# Interface substitutions in a minibinder against a bacterial YdhG-like domain-containing protein

Target sequence: MMKTSTPAESPDAYVASLSGWQRRQVEALRAAVHEAAPFREEVKWGHLVFFSNGPVLLVRAEETRVLFGFWRGRRLRGIEPRLKGGGKYEMATLHLGPETPLSRDTVIALVKEAAALAATLGDATRVGAS

Starting minibinder: QEGSAYLTEEDMDKIYNFLVSNGYRKATKEVYEKVKEFARENLGISDEVFDDDIDEFQYSNDPASLMILLQSSR

The predicted pose of the binder on its target:
Amino acid sequence: MMKTSTPAESPDAYVASLSGWQRRQVEALRAAVHEAAPFREEVKWGHLVFFSNGPVLLVRAEETRVLFGFWRGRRLRGIEPRLKGGGKYEMATLHLGPETPLSRDTVIALVKEAAALAATLGDATRVGAS
Amino acid sequence: QEGSAYLTEEDMDKIYNFLVSNGYRKATKEVYEKVKEFARENLGISDEVFDDDIDEFQYSNDPASLMILLQSSR
Repeated sequence: MMKTSTPAESPDAYVASLSGWQRRQVEALRAAVHEAAPFREEVKWGHLVFFSNGPVLLVRAEETRVLFGFWRGRRLRGIEPRLKGGGKYEMATLHLGPETPLSRDTVIALVKEAAALAATLGDATRVGAS
Repeated sequence: QEGSAYLTEEDMDKIYNFLVSNGYRKATKEVYEKVKEFARENLGISDEVFDDDIDEFQYSNDPASLMILLQSSR
């Protein structure tokens, strides 16, 4: 196998592998997410994923950005218009640089609404079930 | 449109394992096409699930970034 990132064994290990501004942003987002609603937190598919009736949101650090994405993010654009999505699925992602403004209150509002949508509509990956 | 849903967690797991197992070093259009081929041949997922007009490759020194794109595909 060619050199690849070794998957982190836990969310704490994932965060511990980060440094610099990405780590500070991931730590801040992670804390606000847990404050806003209860989730099962896992490392999946190369990033932090927060589950409540299926996947709800993700946090991913990359070399030049931090991604804060929501499986039903299209519905959250009223709270945060910068959420980027455009396909036929509802996922939308906020792309954060080191100086991108994003208040803790906005993060909590997004996460509370995302959790409420999951509670009402169920698993986003199984849309269309009655 | 009925029948179109997000990829299941199991599909995402299998695609991620494919990426890791093949040791790709960058998320490129060529790697994305390999993912679509894998999904079609091994998971029964048609190419129509995936977005064909991708400018997202500028994100990508890590093939795992394709997992974000796959979740937001058309």

The site on this YdhG-like protein spans several strands and their adjoining loops. Target Trp45 is surrounded by binder Glu9, Met12, Asp13 and Tyr16 from helix 1 and Met67 from helix 4, and both acidic residues pair with target Lys44. Helix 4 also lies across target His47, Leu58, Arg60 and Leu67, while the binder's N-terminal loop meets target Tyr89.

All structures and changes in binding described here are predictions, and none has been measured. Each round applies substitutions to the reference, the best design so far, which is initially the starting minibinder. Substitutions always refer to the binder.

## Helix 4 and the target's strands

Round 1 tests Ile68Tyr + Arg74Gln. Binder Ile68 rests against target His47, Leu58, Arg60 and Leu67, and Arg74 grazes target Gly87. The pair is predicted to be roughly neutral and is not kept. In a shifted pose, Tyr68 hydrogen-bonds to target Thr93 and His95, and the Gln74 backbone pairs with target Tyr89 and Glu90. These bonds may only offset the packing that isoleucine supplied.

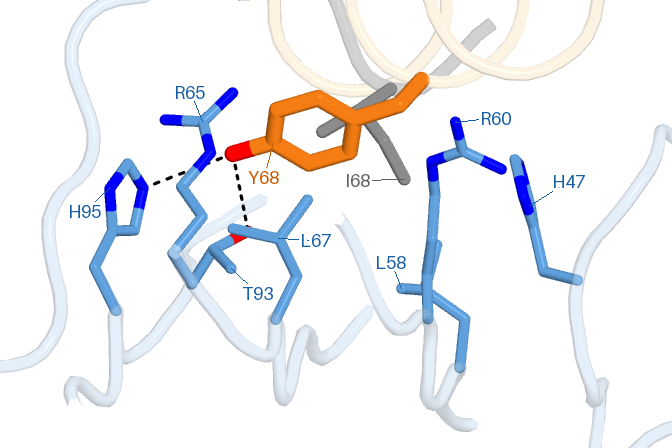
Ile68Tyr, with the old side chain in gray, the new one in orange and target residues, including Leu67, Thr93 and His95, in blue. Each close-up shows one of several predicted models, with close polar atoms joined by dashes; only those that persist from model to model count as bonds in the text.

Round 2 introduces Asn61Gly + Ser65Gly + Gln71Phe. Binder Asn61 hydrogen-bonds to target Glu63, Ser65 brushes target Arg60 and Glu62, and Gln71 contacts target Trp71 and Met91. Predicted affinity is about the same, so the reference stands. Phe71 adds contacts with target Trp45, His47 and Leu58, a gain perhaps cancelled by the lost hydrogen bond and the flexibility of the glycines.

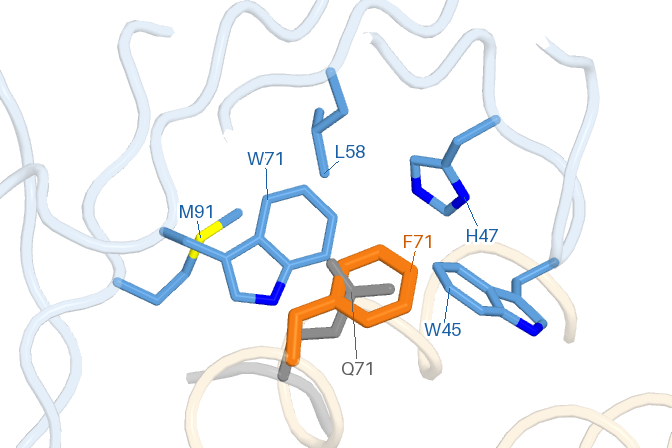
Gln71Phe among target Trp45, His47, Leu58, Trp71 and Met91.

Round 3 combines Tyr59Phe + Ile68Tyr + Gln71Met, altering the same packing residues at 68 and 71 along with binder Tyr59, which has no stable partner. The design is predicted to bind worse. Tyr68 bonds to target His95, and Met71 fits against target Trp45, His47, Leu58 and Trp71. Binder Asn61 loses its hydrogen bond, but the contacts do not clearly explain the decline.

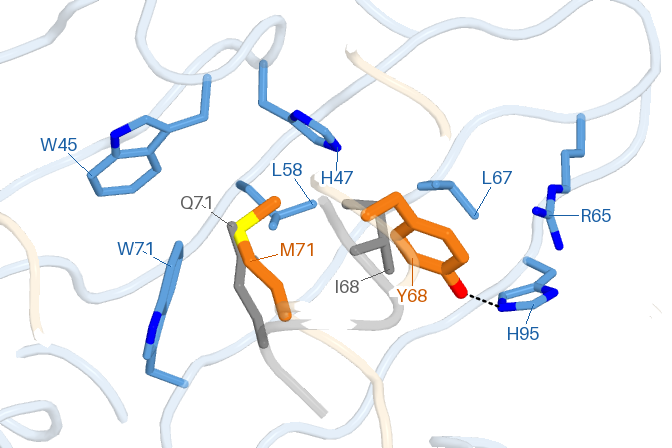
Ile68Tyr + Gln71Met beside target Trp45, Leu58, Trp71 and His95.

Round 4 applies Pro63Ile + Ile68Tyr + Arg74Gln, joining the round 1 pair to a change at a helix 4 proline that makes no lasting target contact. This combination is predicted to boost binding and becomes the reference. The pose shifts: Tyr68 bonds to target Thr93, the Gln74 backbone pairs with target Tyr89 and Met91, and binder Ser4 engages target Glu90 and Ala124. Only Pro63Ile separates this design from that of round 1. Since Ile63 also lacks a stable partner, its benefit is probably indirect, perhaps through the seating of helix 4.

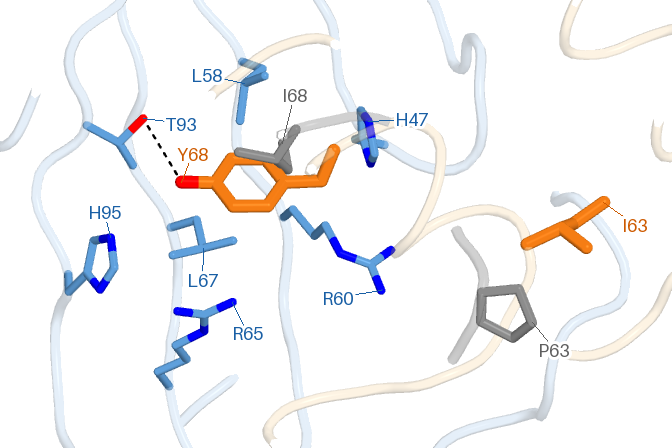
Pro63Ile + Ile68Tyr with target Arg60, Leu67, Thr93 and His95.

## The binder's terminal loops and helices 1 and 3

Round 5 makes Leu7Asn + Glu9Val + Gln74Tyr. Binder Leu7 skims target Thr125, Glu9 forms a salt bridge with target Lys44, and Gln74 provides the backbone pairing just described. The modelled interaction gets weaker. Val9 still contacts target Trp45 and Phe51, and Tyr74 leans on target Tyr89, but this packing probably cannot replace the lost salt bridge and backbone bonds.

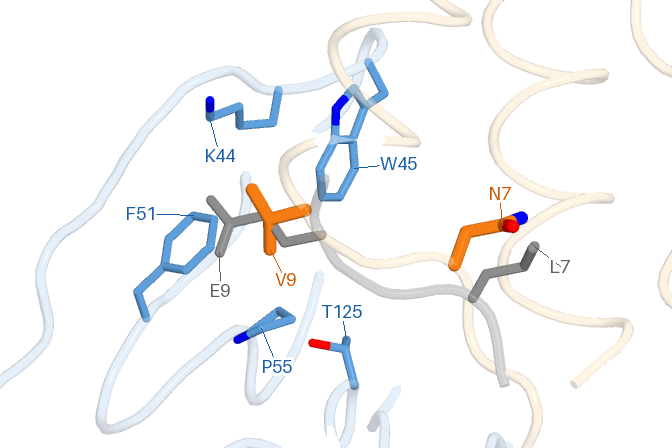
Leu7Asn + Glu9Val near target Lys44, Trp45, Phe51 and Thr125.

Round 6 tests Ala5Ser + Tyr59Phe. In the reference, binder Ala5 shares a backbone hydrogen bond with target Ala124, and Tyr59 now lies against target Arg65. Predicted affinity is much lower. Both contacts disappear, as do the links from binder Glu56 to target Arg65 and from binder Ser60 to target Arg60. The tyrosine hydroxyl may help organize this polar patch, although the two substitutions are not tested separately.

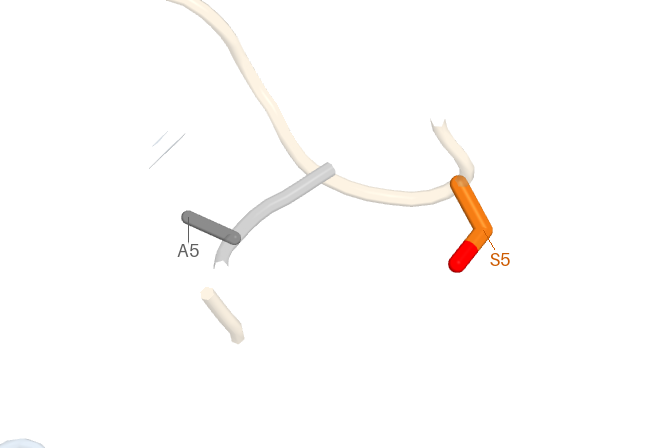
Ala5Ser, with the old binder superimposed on the new pose and no target residue near enough to draw.

In round 7, Glu56Asp + Tyr68Leu + Gln74His replaces the binder's partners for target Arg65, Thr93 and the Tyr89 loop, respectively. The set is predicted to be deleterious. Asp56 makes no salt bridge, plausibly because it is too short, and Leu68 and His74 make only glancing contacts. Any of these losses could contribute.

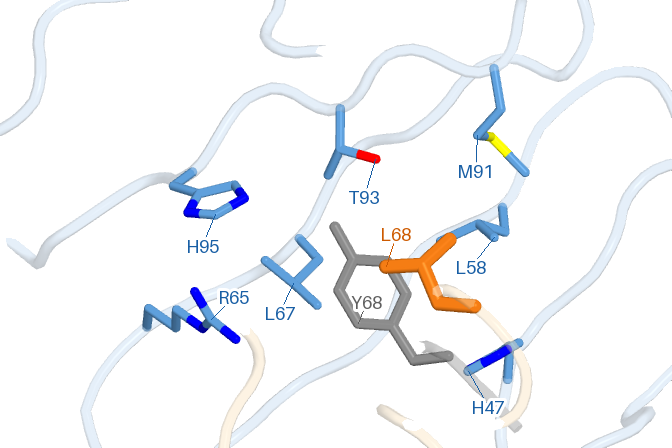
Tyr68Leu with target His47, Leu58, Leu67, Met91 and Thr93.

## Helix 4 and the N-terminal loop

Round 8 introduces Thr8Ser + Ala64Tyr + Ser72Tyr. Binder Ala64 sits on target Gly46, while Thr8 and Ser72 lightly touch target Thr125 and Met91, respectively. These changes are predicted to diminish binding. Tyr64 reaches target Pro7 and Arg60, and Tyr72 bonds to the backbone of target Lys84. The added bulk may displace the binder, since the pose shifts and its Ser4 and Glu9 lose backbone hydrogen bonds.

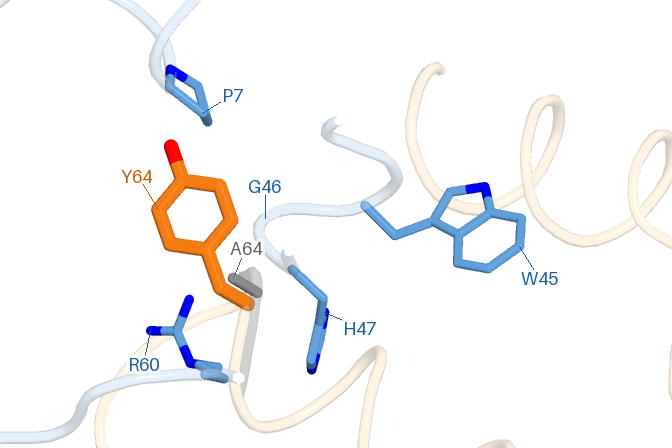
Ala64Tyr beside target Pro7, Gly46 and Arg60.

Round 9, Ala5Ser + Tyr68Ile + Gln74Arg, changes the residue paired with target Ala124 and restores the starting residues opposite target Thr93 and Tyr89. The variant is predicted to bind worse. Ile68 returns to target His47 and Leu58 in a shifted pose, while Ser5 and Arg74 hardly reach the target. The loss of hydrogen bonds at these positions is a likely cause.

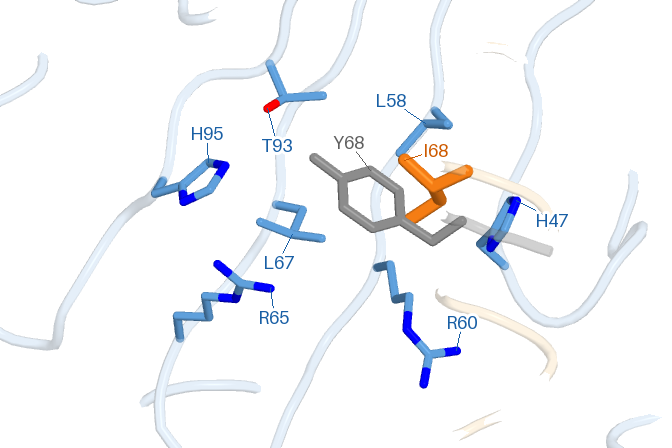
Tyr68Ile among target His47, Leu58, Leu67 and Thr93.

Round 10 applies Gln71Asn + Ser72Pro. Binder Gln71 bonds to target His47 and rests on target Trp71, whereas Ser72 only grazes target Met91. The modelled interaction gets far weaker. The binder moves, and neither new residue holds a contact. Asparagine is probably too short to reach, and proline, which lacks a backbone amide hydrogen, may distort the end of helix 4.

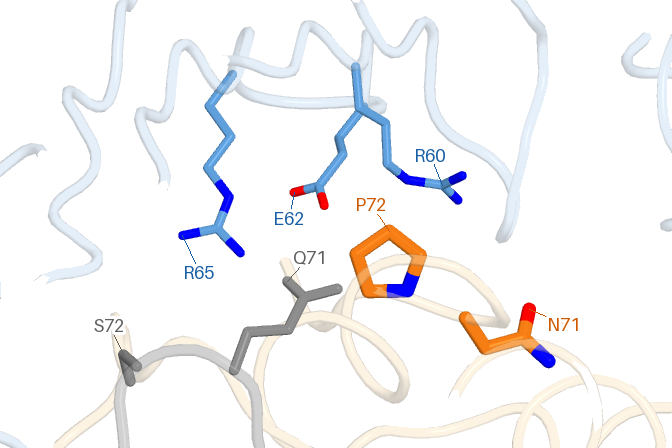
Gln71Asn + Ser72Pro near target Arg60, Glu62 and Arg65, with the old binder overlaid on the new pose.

Round 11 tests Ser4Glu + Met12Ile + Tyr68Leu. Binder Ser4 bonds to target Arg72 and Glu90, Met12 contacts target Trp45, and Tyr68 bonds to target Thr93. The combination is predicted to be strongly deleterious. Ile12 keeps its partner as the pose shifts, but Glu4 loses the serine's bonds and Leu68 settles on target His47, Leu58 and Met91. Repulsion from target Glu90 may compound the loss of the tyrosine.

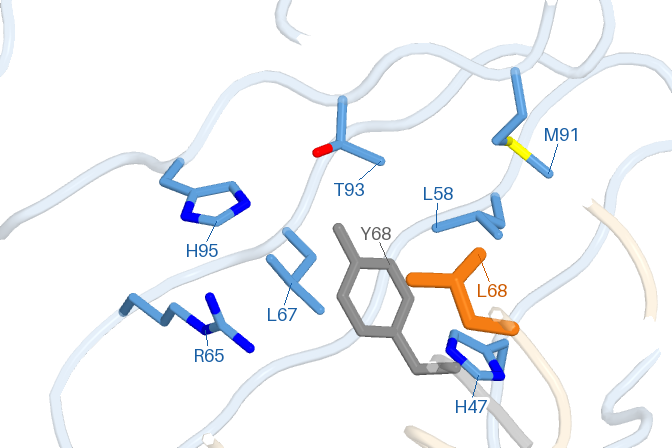
Tyr68Leu beside target His47, Leu58, Met91 and Thr93.

Round 12 makes Asp13Glu + Tyr68Thr + Gln74Ile. Binder Asp13 engages target Lys44 and Trp45, Tyr68 covers target Leu67 and Thr93, and Gln74 pairs with target Tyr89 and Met91. Predicted affinity is far lower. Glu13 preserves the aspartate's interactions, which points toward the other positions: Thr68 bonds to target His47 in place of Thr93, and Ile74 comes away from the target.

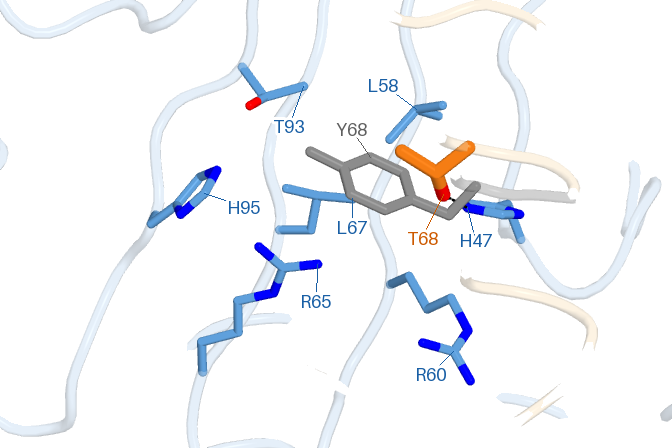
Tyr68Thr with target His47, Leu67 and Thr93.

Round 13 introduces Glu2Pro + Leu7Val + Tyr68Phe. Binder Glu2 and Leu7 skim target Val127 and Thr125, respectively, and Tyr68 bonds to target Thr93. The design is predicted to bind much worse. Phe68 lies on target Leu58 and Met91, the pose changes, and binder Ser4 releases target Glu90. This suggests that the hydroxyl helps position the ring, though the loop substitutions may also matter.

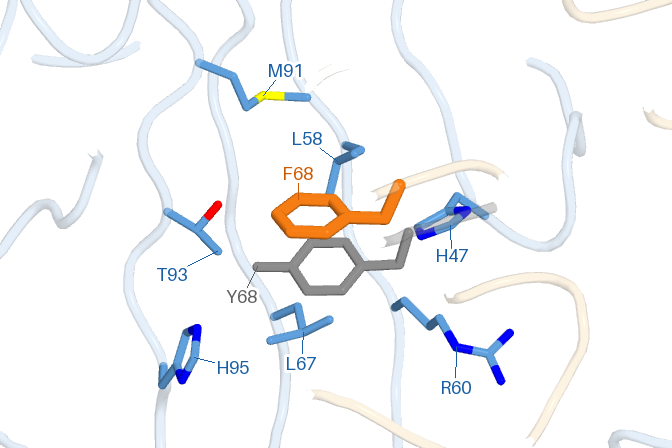
Tyr68Phe among target Leu58, Met91, Thr93 and His95.

In round 14, Gly3Ile + Tyr68Ser + Ser72Glu replaces the same tyrosine and two residues in marginal contact, Gly3 near target Val127 and Ser72 near target Met91. The set is predicted to diminish binding. Ile3 meets target Thr125 and Val127, Ser68 bonds to target His47, and Glu72 reaches target Thr93 and His95. These gains apparently fail to make up for the missing ring and the lost bond from binder Ser60 to target Arg60.

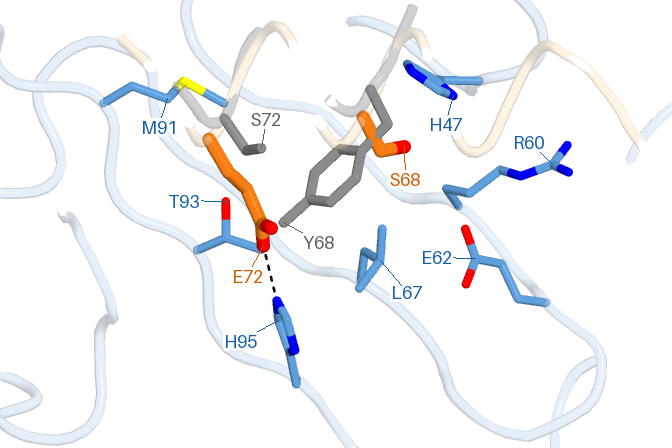
Tyr68Ser + Ser72Glu beside target His47, Thr93 and His95.

## Around target Trp45 and Tyr89

Round 15 tests Glu9Asp + Ala64Leu + Met67Leu, at positions that contact target Lys44, Gly46 and Trp45, respectively. The modelled interaction becomes much weaker. In a shifted pose, Asp9 touches target Trp45 but forms no salt bridge, and neither leucine finds a stable partner. A shorter acid and differently shaped hydrophobic side chains probably fit this part of the target poorly.

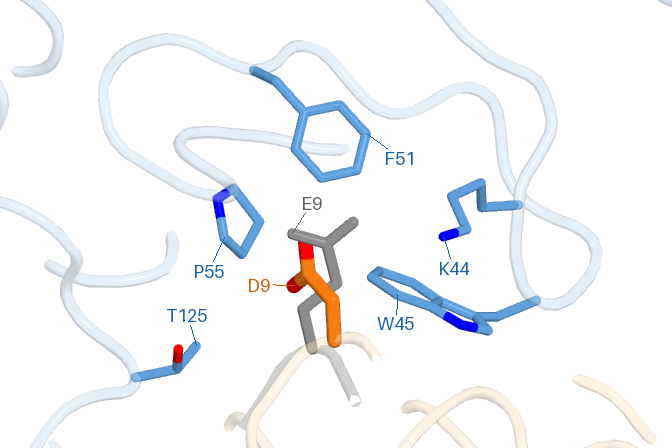
Glu9Asp near target Lys44, Trp45 and Phe51.

Round 16 applies Ala5Val + Glu9Phe. Binder Ala5 contacts target Ala124 and Thr125, and Glu9 links to target Lys44 and, through a backbone bond, Thr125. The pair is predicted to be highly deleterious. Phe9 lies against target Trp45, Phe51 and Pro55, but the binder moves and Val5 is left without a partner. As with valine and aspartate at position 9, the missing salt bridge is a plausible contributor.

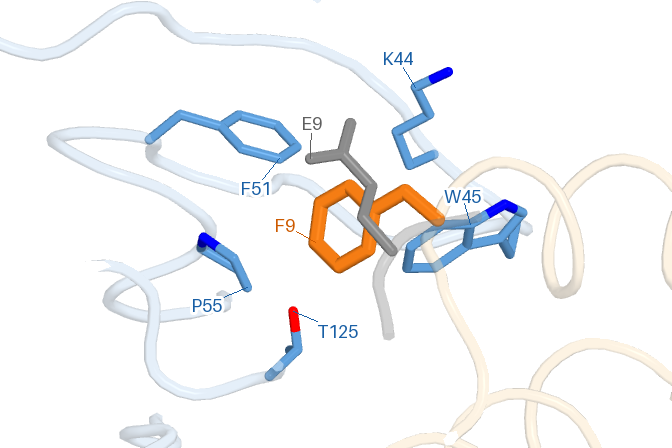
Glu9Phe with target Lys44, Trp45, Phe51 and Pro55.

Round 17 combines Ala5His + Tyr59Trp + Gln74Arg, replacing the partners of target Ala124, Arg65 and the Tyr89 loop. Predicted affinity is sharply lower. His5 makes a backbone hydrogen bond with target Tyr89 in an altered pose, but Trp59 loses hold of target Arg65 and Arg74 merely brushes target Gly86 and Gly87. Loosening both helix 3 and the C-terminus may account for the decline.

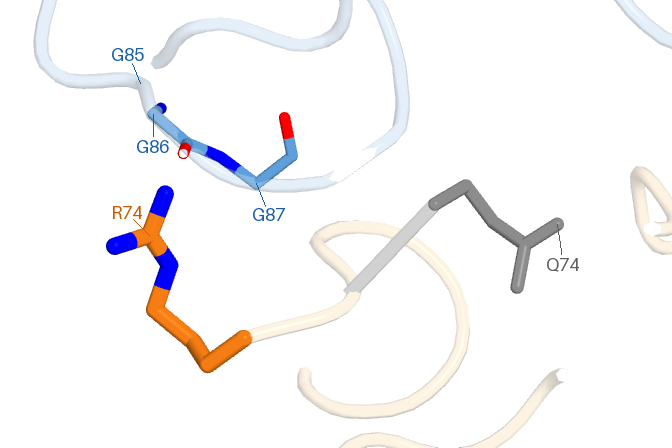
Gln74Arg near target Gly85, Gly86 and Gly87, with the old binder superimposed on the new pose.

Round 18 makes Glu2Ile + Ala64Val. Binder Glu2 scarcely contacts target Val127, and Ala64 rests on target Gly46. These substitutions are predicted to diminish binding greatly. Ile2 has no lasting contact, and Val64 adds target Arg60, while binder Ser4 and Glu9 lose hydrogen bonds. Together with the tyrosine and leucine variants, this hints that position 64 has little spare room, but the contacts do not explain so large a drop.

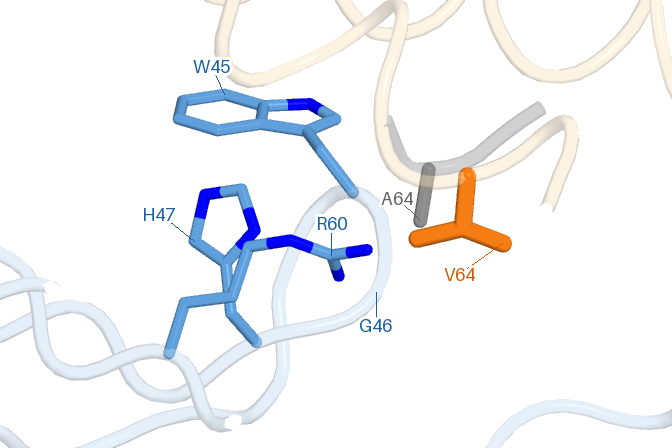
Ala64Val beside target Trp45, Gly46, His47 and Arg60.

Round 19 tests Ala5Ser + Gln71Met. Binder Ala5 pairs with the backbone of target Ala124, and Gln71 bonds to target His47 and touches target Trp71. The design is predicted to bind better and becomes the reference. Ser5 hydrogen-bonds to target Tyr89, Met71 nestles among target Trp45, His47, Leu58 and Trp71, and binder Tyr68 gains a bond to target His95. Flexible, nonpolar methionine plausibly suits this largely aromatic pocket, and the gain comes despite binder Ser4 releasing target Glu90 and Ala124. Each substitution also appears in poorer designs, so context seems to matter and neither can be credited alone.

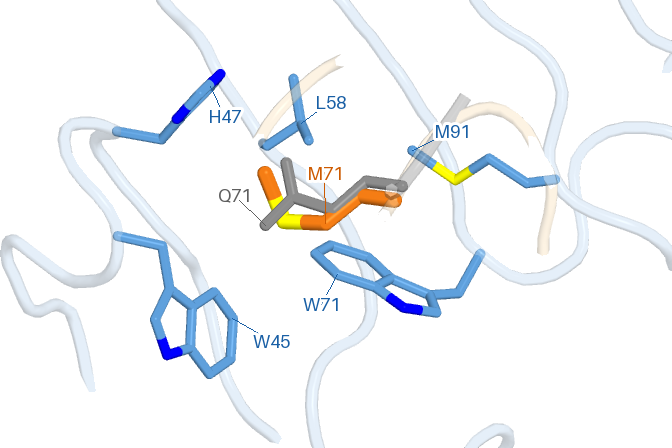
Gln71Met among target Trp45, His47, Leu58 and Trp71.

## The interface as a whole

The best design is that of round 19, which carries Ala5Ser + Pro63Ile + Ile68Tyr + Gln71Met + Arg74Gln. It is predicted to bind far better than the starting minibinder, and its interface is modelled with confidence.

Final sequence: QEGSSYLTEEDMDKIYNFLVSNGYRKATKEVYEKVKEFARENLGISDEVFDDDIDEFQYSNDIASLMYLLMSSQ

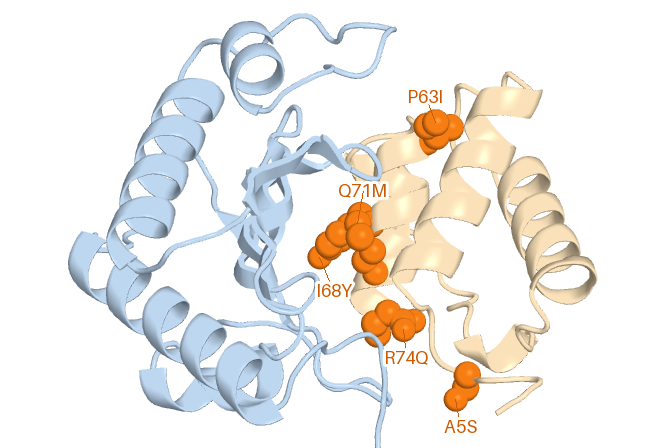
The final complex, with the target in pale blue, the binder in pale orange and side chains that differ from the start as orange spheres.

Because substitutions come in groups, preferences at single positions remain inferences. The predictions favor a binder that encloses target Trp45 with Met12, Tyr16 and Met67 and offers acidic Glu9 and Asp13 to target Lys44. On helix 4, they favor isoleucine over proline at 63, a small alanine at 64, a tyrosine at 68 that reaches target Thr93 and His95, and, alongside binder Ser5, a methionine at 71. Around this core, binder Glu56 and Tyr59 hold target Arg65, binder Ser60 and Asp62 hold target Arg60, and binder Ser5 and Gln74 hydrogen-bond to the target's Tyr89 loop.

The predictions disfavor designs that shorten or neutralize binder Glu9, enlarge Ala64, replace Tyr59, Tyr68 or Gln74, or combine a shorter residue at 71 with proline at 72. On this target, added packing seldom appears to compensate for the loss of a well-placed polar interaction.